# Designing a minibinder for Pyrobaculum Hsp20

The target is the heat shock protein Hsp20 from Pyrobaculum.

Target sequence: MEEIKKMIEELSRSFQKMVEDLKKEYRLSEEGEEVKVEIDMPGLEPSDIALSVTKDGTGIRAEGSRGDRRYSKFIRLPVKIDPSTVSALYRNGVLIITAKKVKEEEIRIPVRG

Starting 63-residue binder: GPIATVRIRIEFFDYKGDLVRVENIRKEVPEKDVVDYVKGVQADTLRYIRENSLSAIMDIIVS

This is the structural model for those sequences.
């Protein structure tokens, strides 16, 4: 039992590190209806980067390579974005993606009488 | 062989840091299987939080 509890403590620490590492895949910030996603991809030029957004606005795929550097990331977004509003800027080794959130719209249904 | 009780509490947080879900697991397993069982729960939890853009805190008690 004592050895098992020691191993569980080690697993708990390892799990915490893995959770923290997932947080570092990207940085997301919001202001109003806009979101900004930042991805560290140093050592590239803008032309080296292939960026796409899923049609449903829930995922971002960013790929790029130059020399021995290679990045391939798929990011599931915690908010839904409008793909038609996406813009991207690569600067100082950081890919910066901005988009508007999709509003959940309620359609008013006229009631006839 | 001897049996252990594994209790796992998982708190899930969204990207804003708000608590959005709590999972409580209680399982009796042979002592020889406890570590593998916990690893399985951890792997499933990591997959879930990655797929849903969440974070988690996991508390594990073995008795």
């Amino acid at each position: 039992m004592e050895e098992i509890k020691k191993m569980i403590e080690e697993l708990s620490r390892s799990f915490q590190k893995m959770v923290e590492d997932l947080k570092k895949e990207y940085r997301l910030s919001e202001e109003g209806e806009e979101v900004k996603v930042e991805i560290d991809m140093p050592g590239l030029e803008p032309s080296d980067i292939a960026l796409s957004v899923t049609k449903d606005g829930t995922g971002i795929r960013a790929e790029g390579s130059r020399g021995d550097r290679r990045y391939s990331k798929f990011i599931r977004l915690p908010v839904k974005i409008d793909p038609s509003t996406v813009s991207a800027l690569y600067r100082n080794g950081v890919l910066i993606i901005t988009a508007k959130k999709v509003k959940e719209e309620e359609i008013r249904i006229p009631v006839r009488g | 062989g001897p049996i252990a009780t594994v209790r796992i509490r998982i708190e899930f947080f969204d990207y804003k840091g708000d608590l959005v879900r709590v999972e409580n697991i209680r399982k009796e397993v042979p002592e020889k299987d406890v570590v593998d069982y916990v690893k399985g729960v951890q792997a499933d939890t990591l997959r879930y939080i990655r797929e849903n853009s969440l974070s988690a805190i996991m508390d594990i008690i073995v008795s």

The binder's helix lies along a hydrophobic stretch of target helix, from target Ile4 to Leu22, flanked by Met58 and Ile60 on the binder's third strand. Two loop residues reach further: Tyr15 hydrogen-bonds to target Glu30, and Ser53 to the backbone of target Arg76.

All structures and binding changes here are computed, not measured in a lab. Each variant is compared with the template, the best design so far. Residues are the binder's unless marked as the target's.

## Tyr15Pro, Ile49Ala, Arg50Met, Ile60Val

Problem: How do these loop, helix and strand mutations affect binding?

Solution: The variant is predicted to bind far worse. Pro15 loses tyrosine's hydrogen bond and its packing against target Leu28, Glu30 and Pro78. Ala49 leaves target Val19 and Leu22, and Met50 cannot keep the salt bridge to target Glu25. Val60 still touches target Ile8.

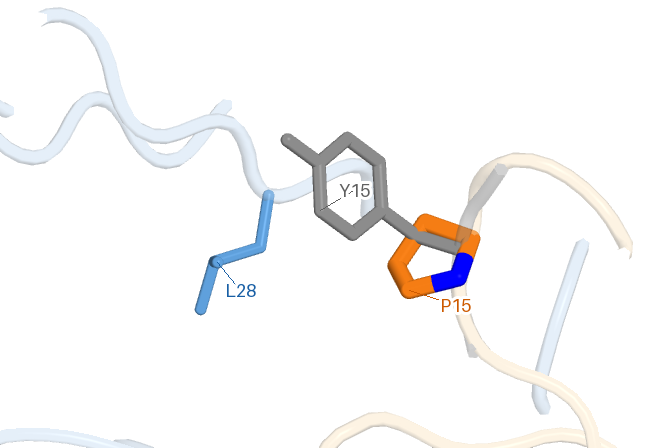
Tyr15Pro near target Leu28, with the old binder laid onto the new pose (old side chain gray, new orange, target residues blue). Here and below, any dashes link polar atoms that lie close in one sampled model; the text counts only contacts that most of the models share.

## Val35Trp, Lys39Val, Glu51Tyr, Met58Asn

Problem: What follows from three helix mutations and one in the third strand?

Solution: They are expected to hurt greatly, and no reliable pose emerges. Originally, Val35, Lys39 and Met58 touch target Met7, Leu11 and Phe15, respectively. Bulky tryptophan or polar asparagine may fit this surface poorly.

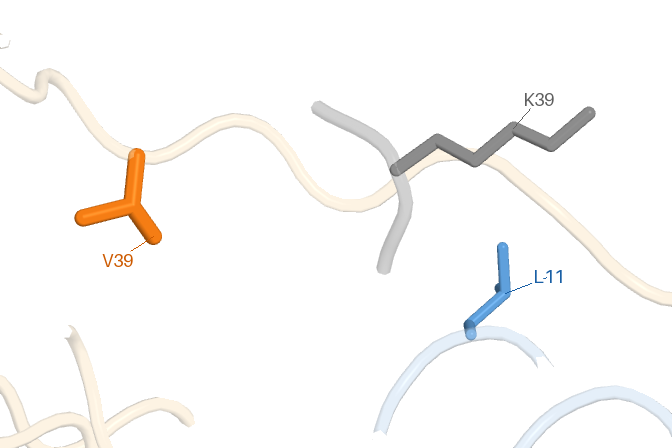
Lys39Val near target Leu11, with the variant laid onto the earlier pose.

## Tyr15Trp, Arg50Phe

Problem: What do these aromatics do in the loop and helix?

Solution: The modelled interface deteriorates. Trp15 preserves the packing but, lacking tyrosine's hydroxyl, loses the bond to target Glu30. Phe50 gives up the salt bridge and only grazes target Leu22. Either could contribute.

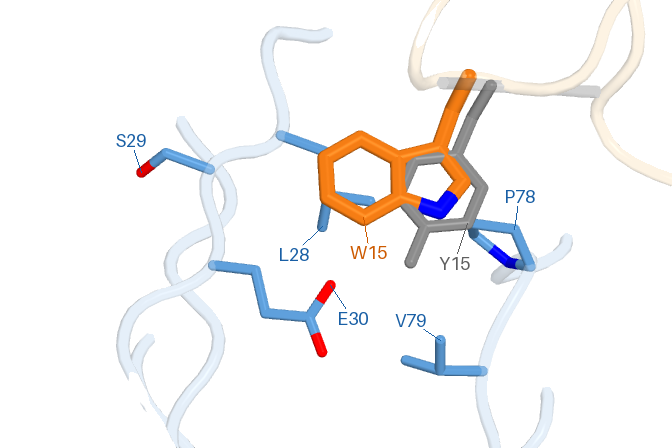
Tyr15Trp beside target Leu28, Glu30 and Pro78.

## Tyr15Arg, Gln42Met, Leu46Asp, Ser53Glu

Problem: How does a variant with three new charges and a helix methionine fare?

Solution: It is predicted to bind much worse. Arg15 trades tyrosine's partners for target Tyr26, and Met42 loses the hydrogen bond to target Leu11's backbone. Asp46 leaves target Phe15 and brings charge to a hydrophobic patch, probably at a cost. Glu53 retains its backbone bond.

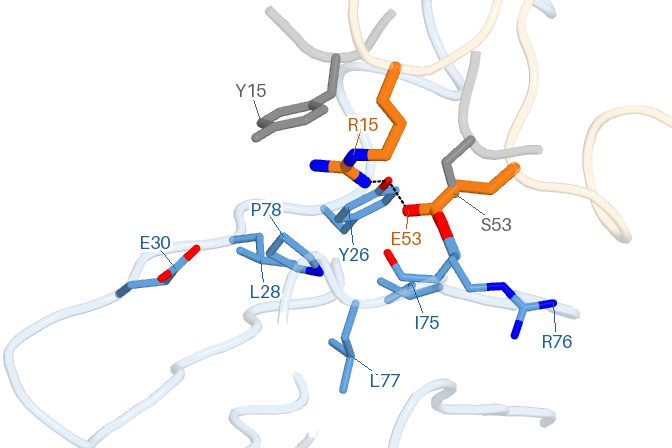
Tyr15Arg and Ser53Glu near target Tyr26, Glu30 and Arg76.

## Gly1Met, Arg9His, Asp18Asn, Ser53Thr

Problem: What is the effect of one first-strand and three loop mutations?

Solution: They are predicted to be beneficial, and this variant becomes the template. Thr53 keeps the bond to target Arg76 and, with its extra methyl group, packs against target Tyr26 instead of Pro78. Ser55 gains contact with target Lys23. The other mutated positions make no lasting contact, so threonine is the likeliest contributor, though it is not tested alone.

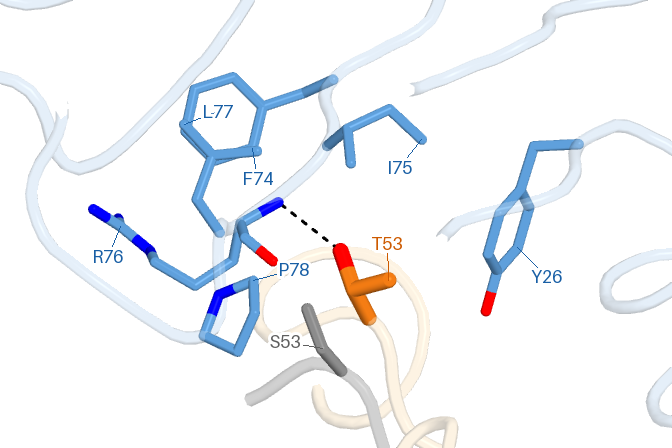
Ser53Thr beside target Tyr26, Arg76 and Pro78.

## Tyr15Asp, Leu46Gly

Problem: What happens when these loop and helix side chains shrink?

Solution: The modelled interface deteriorates sharply. Asp15 loses all tyrosine's contacts, and neighboring Lys16 loses a salt bridge to target Glu30. Gly46 has no side chain to cover target Phe15 and Met18, and may also loosen the helix.

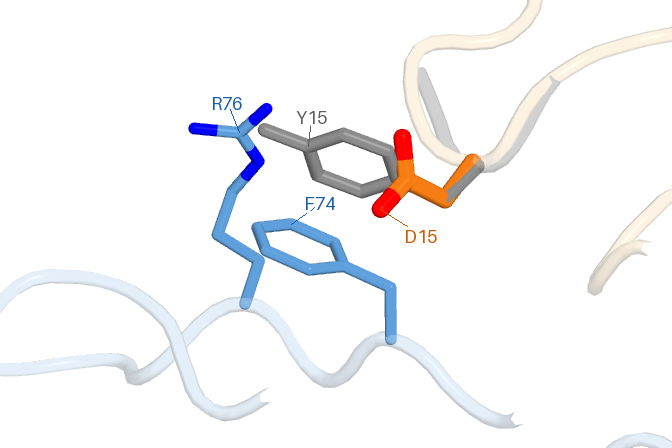
Tyr15Asp near target Phe74 and Arg76, with the old binder laid onto the new pose.

## His9Asn, Val22Thr, Glu28Asp, Thr53Gly

Problem: How do three strand mutations and a loop glycine compare with the template?

Solution: Predicted binding is far worse. The strand positions stay clear of the target, while Gly53 loses threonine's hydrogen bond and most of its packing, a plausible cause. Arg50 regains its salt bridge to target Glu25 without rescuing the variant.

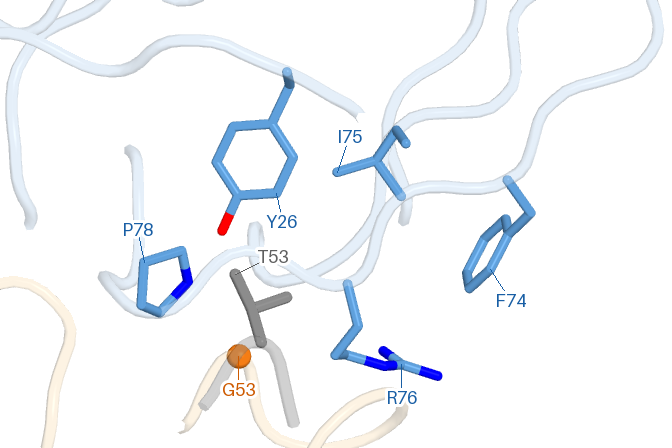
Thr53Gly beside target Tyr26 and Arg76.

## Glu31Ile, Val34Ser, Ser55Gly, Ala56Glu

Problem: What comes of mutating both the early helix and the third strand?

Solution: The combination is predicted to be strongly deleterious, leaving the pose uncertain. In the template, Glu31 touches target Met1 and Ile4, and Val34 touches target Ile4 and Ile8. Serine may cover those isoleucines poorly, while Glu56 would put charge near target Val19.

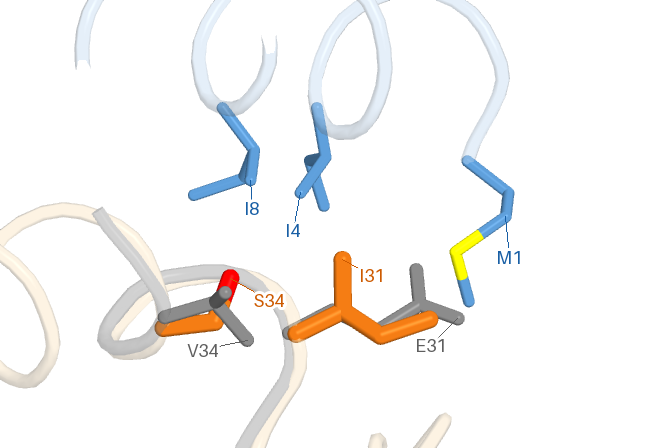
Val34Ser and Glu31Ile near target Met1, Ile4 and Ile8, with the variant laid onto the earlier pose.

## Thr53Ile, Ser55Gly, Ala56Trp, Ser63Asp

Problem: Do these loop and third-strand mutations help or hurt?

Solution: They are expected to hurt badly, and the binder finds no dependable placement. Isoleucine removes the hydroxyl beside target Arg76, glycine removes the side chain touching target Lys23, and tryptophan may crowd target Val19. These explanations remain tentative.

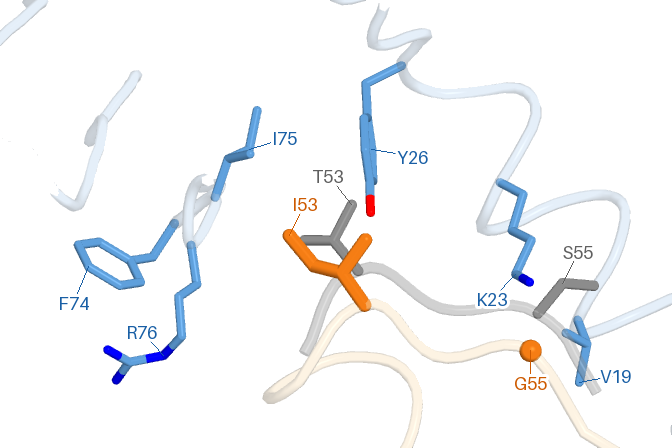
Thr53Ile and Ser55Gly near target Lys23, Tyr26 and Arg76.

## Leu46Ile, Arg50Gln

Problem: What do these mutations, one helical turn apart, do together?

Solution: The modelled interface improves, making this the new template. Ile46 keeps target Phe15 and Met18 and adds target Leu22. Gln50 also packs against that leucine, which Arg50 only brushes in the preceding template, and Thr53 gains target Ile75. Closer packing around the leucine may explain the pair's benefit.

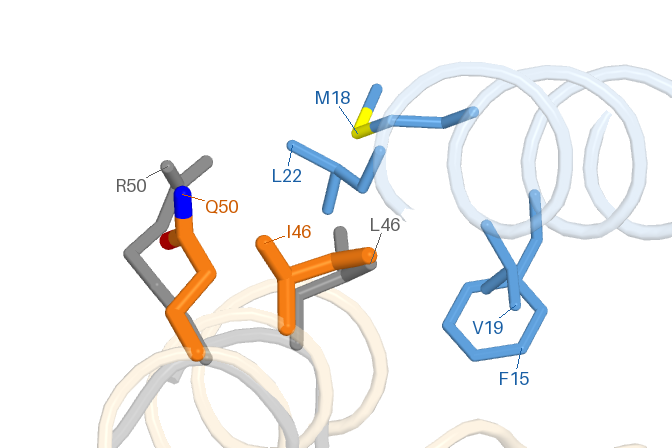
Leu46Ile and Arg50Gln beside target Phe15, Met18 and Leu22.

## Thr45Asp, Ala56Pro

Problem: How are a helix aspartate and a strand proline received?

Solution: The variant is predicted to bind far worse. Pro56 gains packing against target Phe15 and Val19, but Ile46 loses target Leu22 and Ile49 loses target Val19. Asp45 still touches target Phe15, where charge is probably unfavorable.

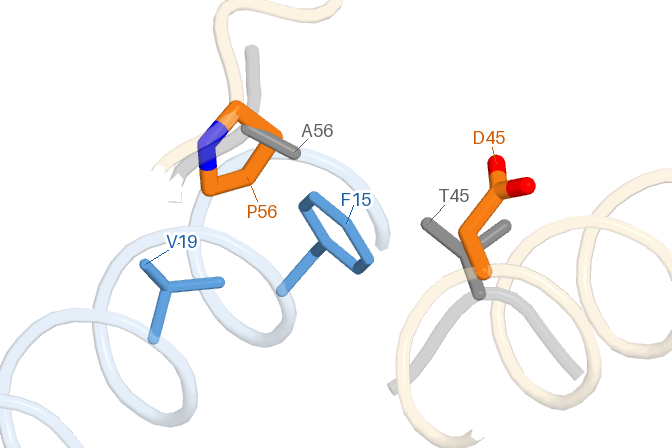
Ala56Pro and Thr45Asp beside target Phe15 and Val19.

## Glu23Lys, Ala56Val

Problem: What results from a charge reversal and a larger side chain in the strands?

Solution: The pair is predicted to be deleterious. Val56 packs against target Phe15 and Val19, where alanine makes little contact, and position 23 stays off the interface. The contacts do not explain the decline.

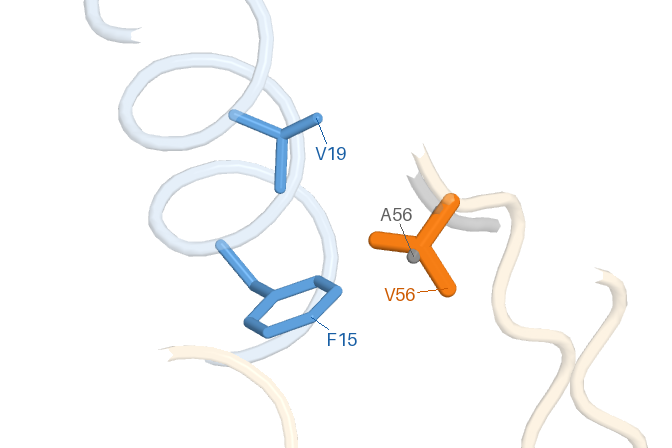
Ala56Val beside target Phe15 and Val19.

## Val38Met, Ser55Leu

Problem: How do larger hydrophobic residues fare in the helix and third strand?

Solution: They are expected to hurt considerably. Leu55 packs more closely against target Val19 and Lys23, but Met38 loses target Leu11, keeping only target Ile8. Compact valine may fit better between those two.

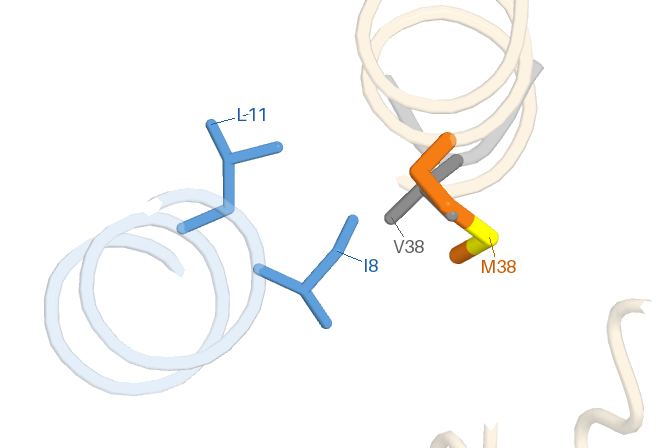
Val38Met beside target Ile8 and Leu11.

## Thr53Glu, Ser63Lys

Problem: What do new charges in the loop and at the C-terminus do?

Solution: Predicted binding becomes much worse. Glu53 keeps threonine's contacts and adds a hydrogen bond to target Tyr26, while position 63 still only skims target Met1. However, Tyr15 loses target Leu28 and Glu30, suggesting that a gain in one loop disturbs the other.

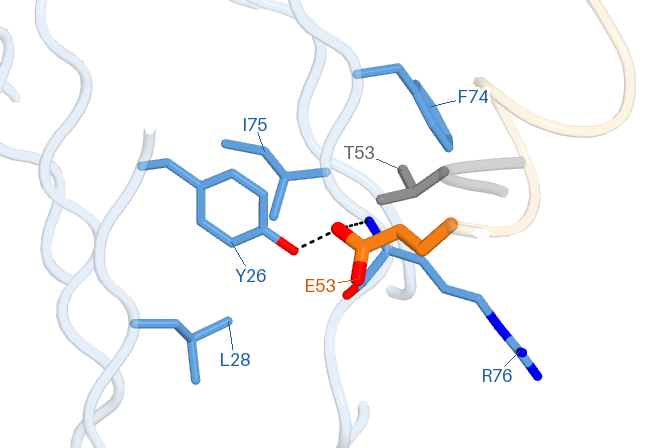
Thr53Glu beside target Tyr26, Ile75 and Arg76.

## Thr45Val, Ile49Arg

Problem: How does the helix respond to this pair?

Solution: The modelled interface deteriorates markedly. Val45 still touches target Phe15, but Arg49 moves from target Val19 to Leu22, which Ile46 loses. A long, charged side chain probably suits this hydrophobic patch poorly.

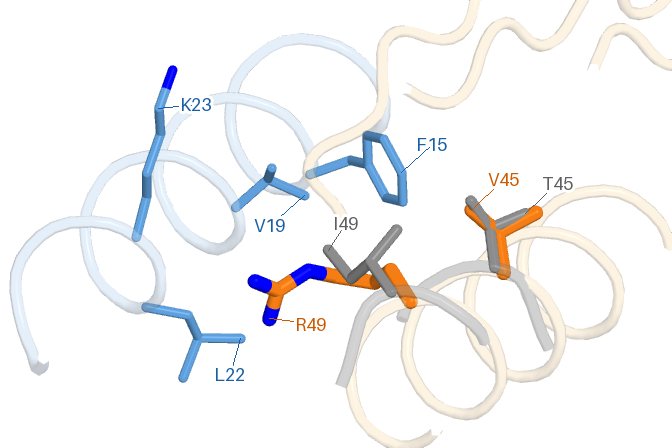
Ile49Arg and Thr45Val near target Phe15, Val19 and Leu22.

## Leu54Phe, Ile60Met

Problem: What follows from these hydrophobic swaps in the loop and third strand?

Solution: They are predicted to be roughly neutral, so the template stays. Met60 keeps target Ile8 and adds target Ser12, while Phe54 loses a faint contact with target Tyr26 and Ile49 loses target Val19. Gains and losses may cancel.

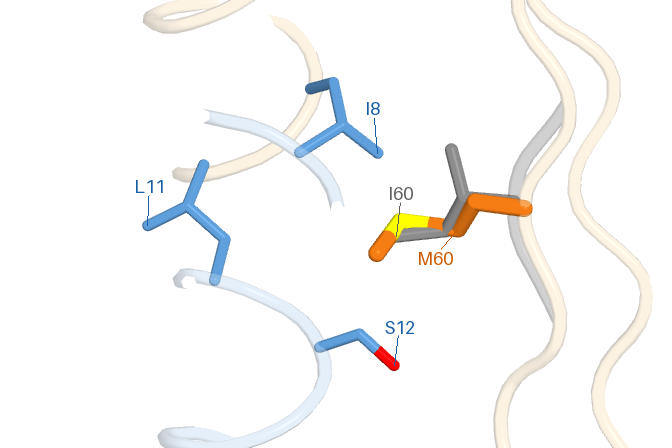
Ile60Met beside target Ile8 and Ser12.

## What the target wants

The best design carries Gly1Met, Arg9His, Asp18Asn, Leu46Ile, Arg50Gln and Ser53Thr. It is predicted to bind far better than the start, with a confidently modelled interface.

Final sequence: MPIATVRIHIEFFDYKGNLVRVENIRKEVPEKDVVDYVKGVQADTIRYIQENTLSAIMDIIVS

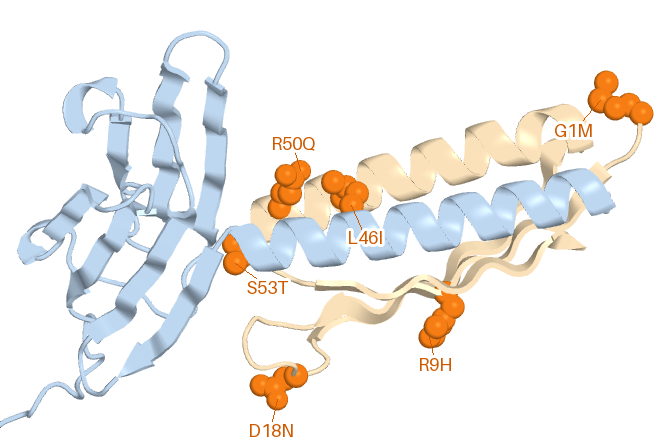
The final complex, with the target pale blue, the binder pale orange and mutated side chains as orange spheres.

The predictions favor hydrophobic cover for the target helix: compact valines at 34, 35 and 38, isoleucines at 46 and 49, and Met58 and Ile60 alongside. Thr45 and Gln50 offer uncharged packing against target Phe15 and Leu22. Three residues combine packing with hydrogen bonds: Tyr15 to target Glu30, and Gln42 and Thr53 to the backbones of target Leu11 and Arg76.

The predictions disfavor replacing Tyr15, placing charge at 45, 46, 49 or 53, using glycine at 46 or 53, and enlarging Ala56. Because every variant combines mutations, these preferences at single positions remain inferences.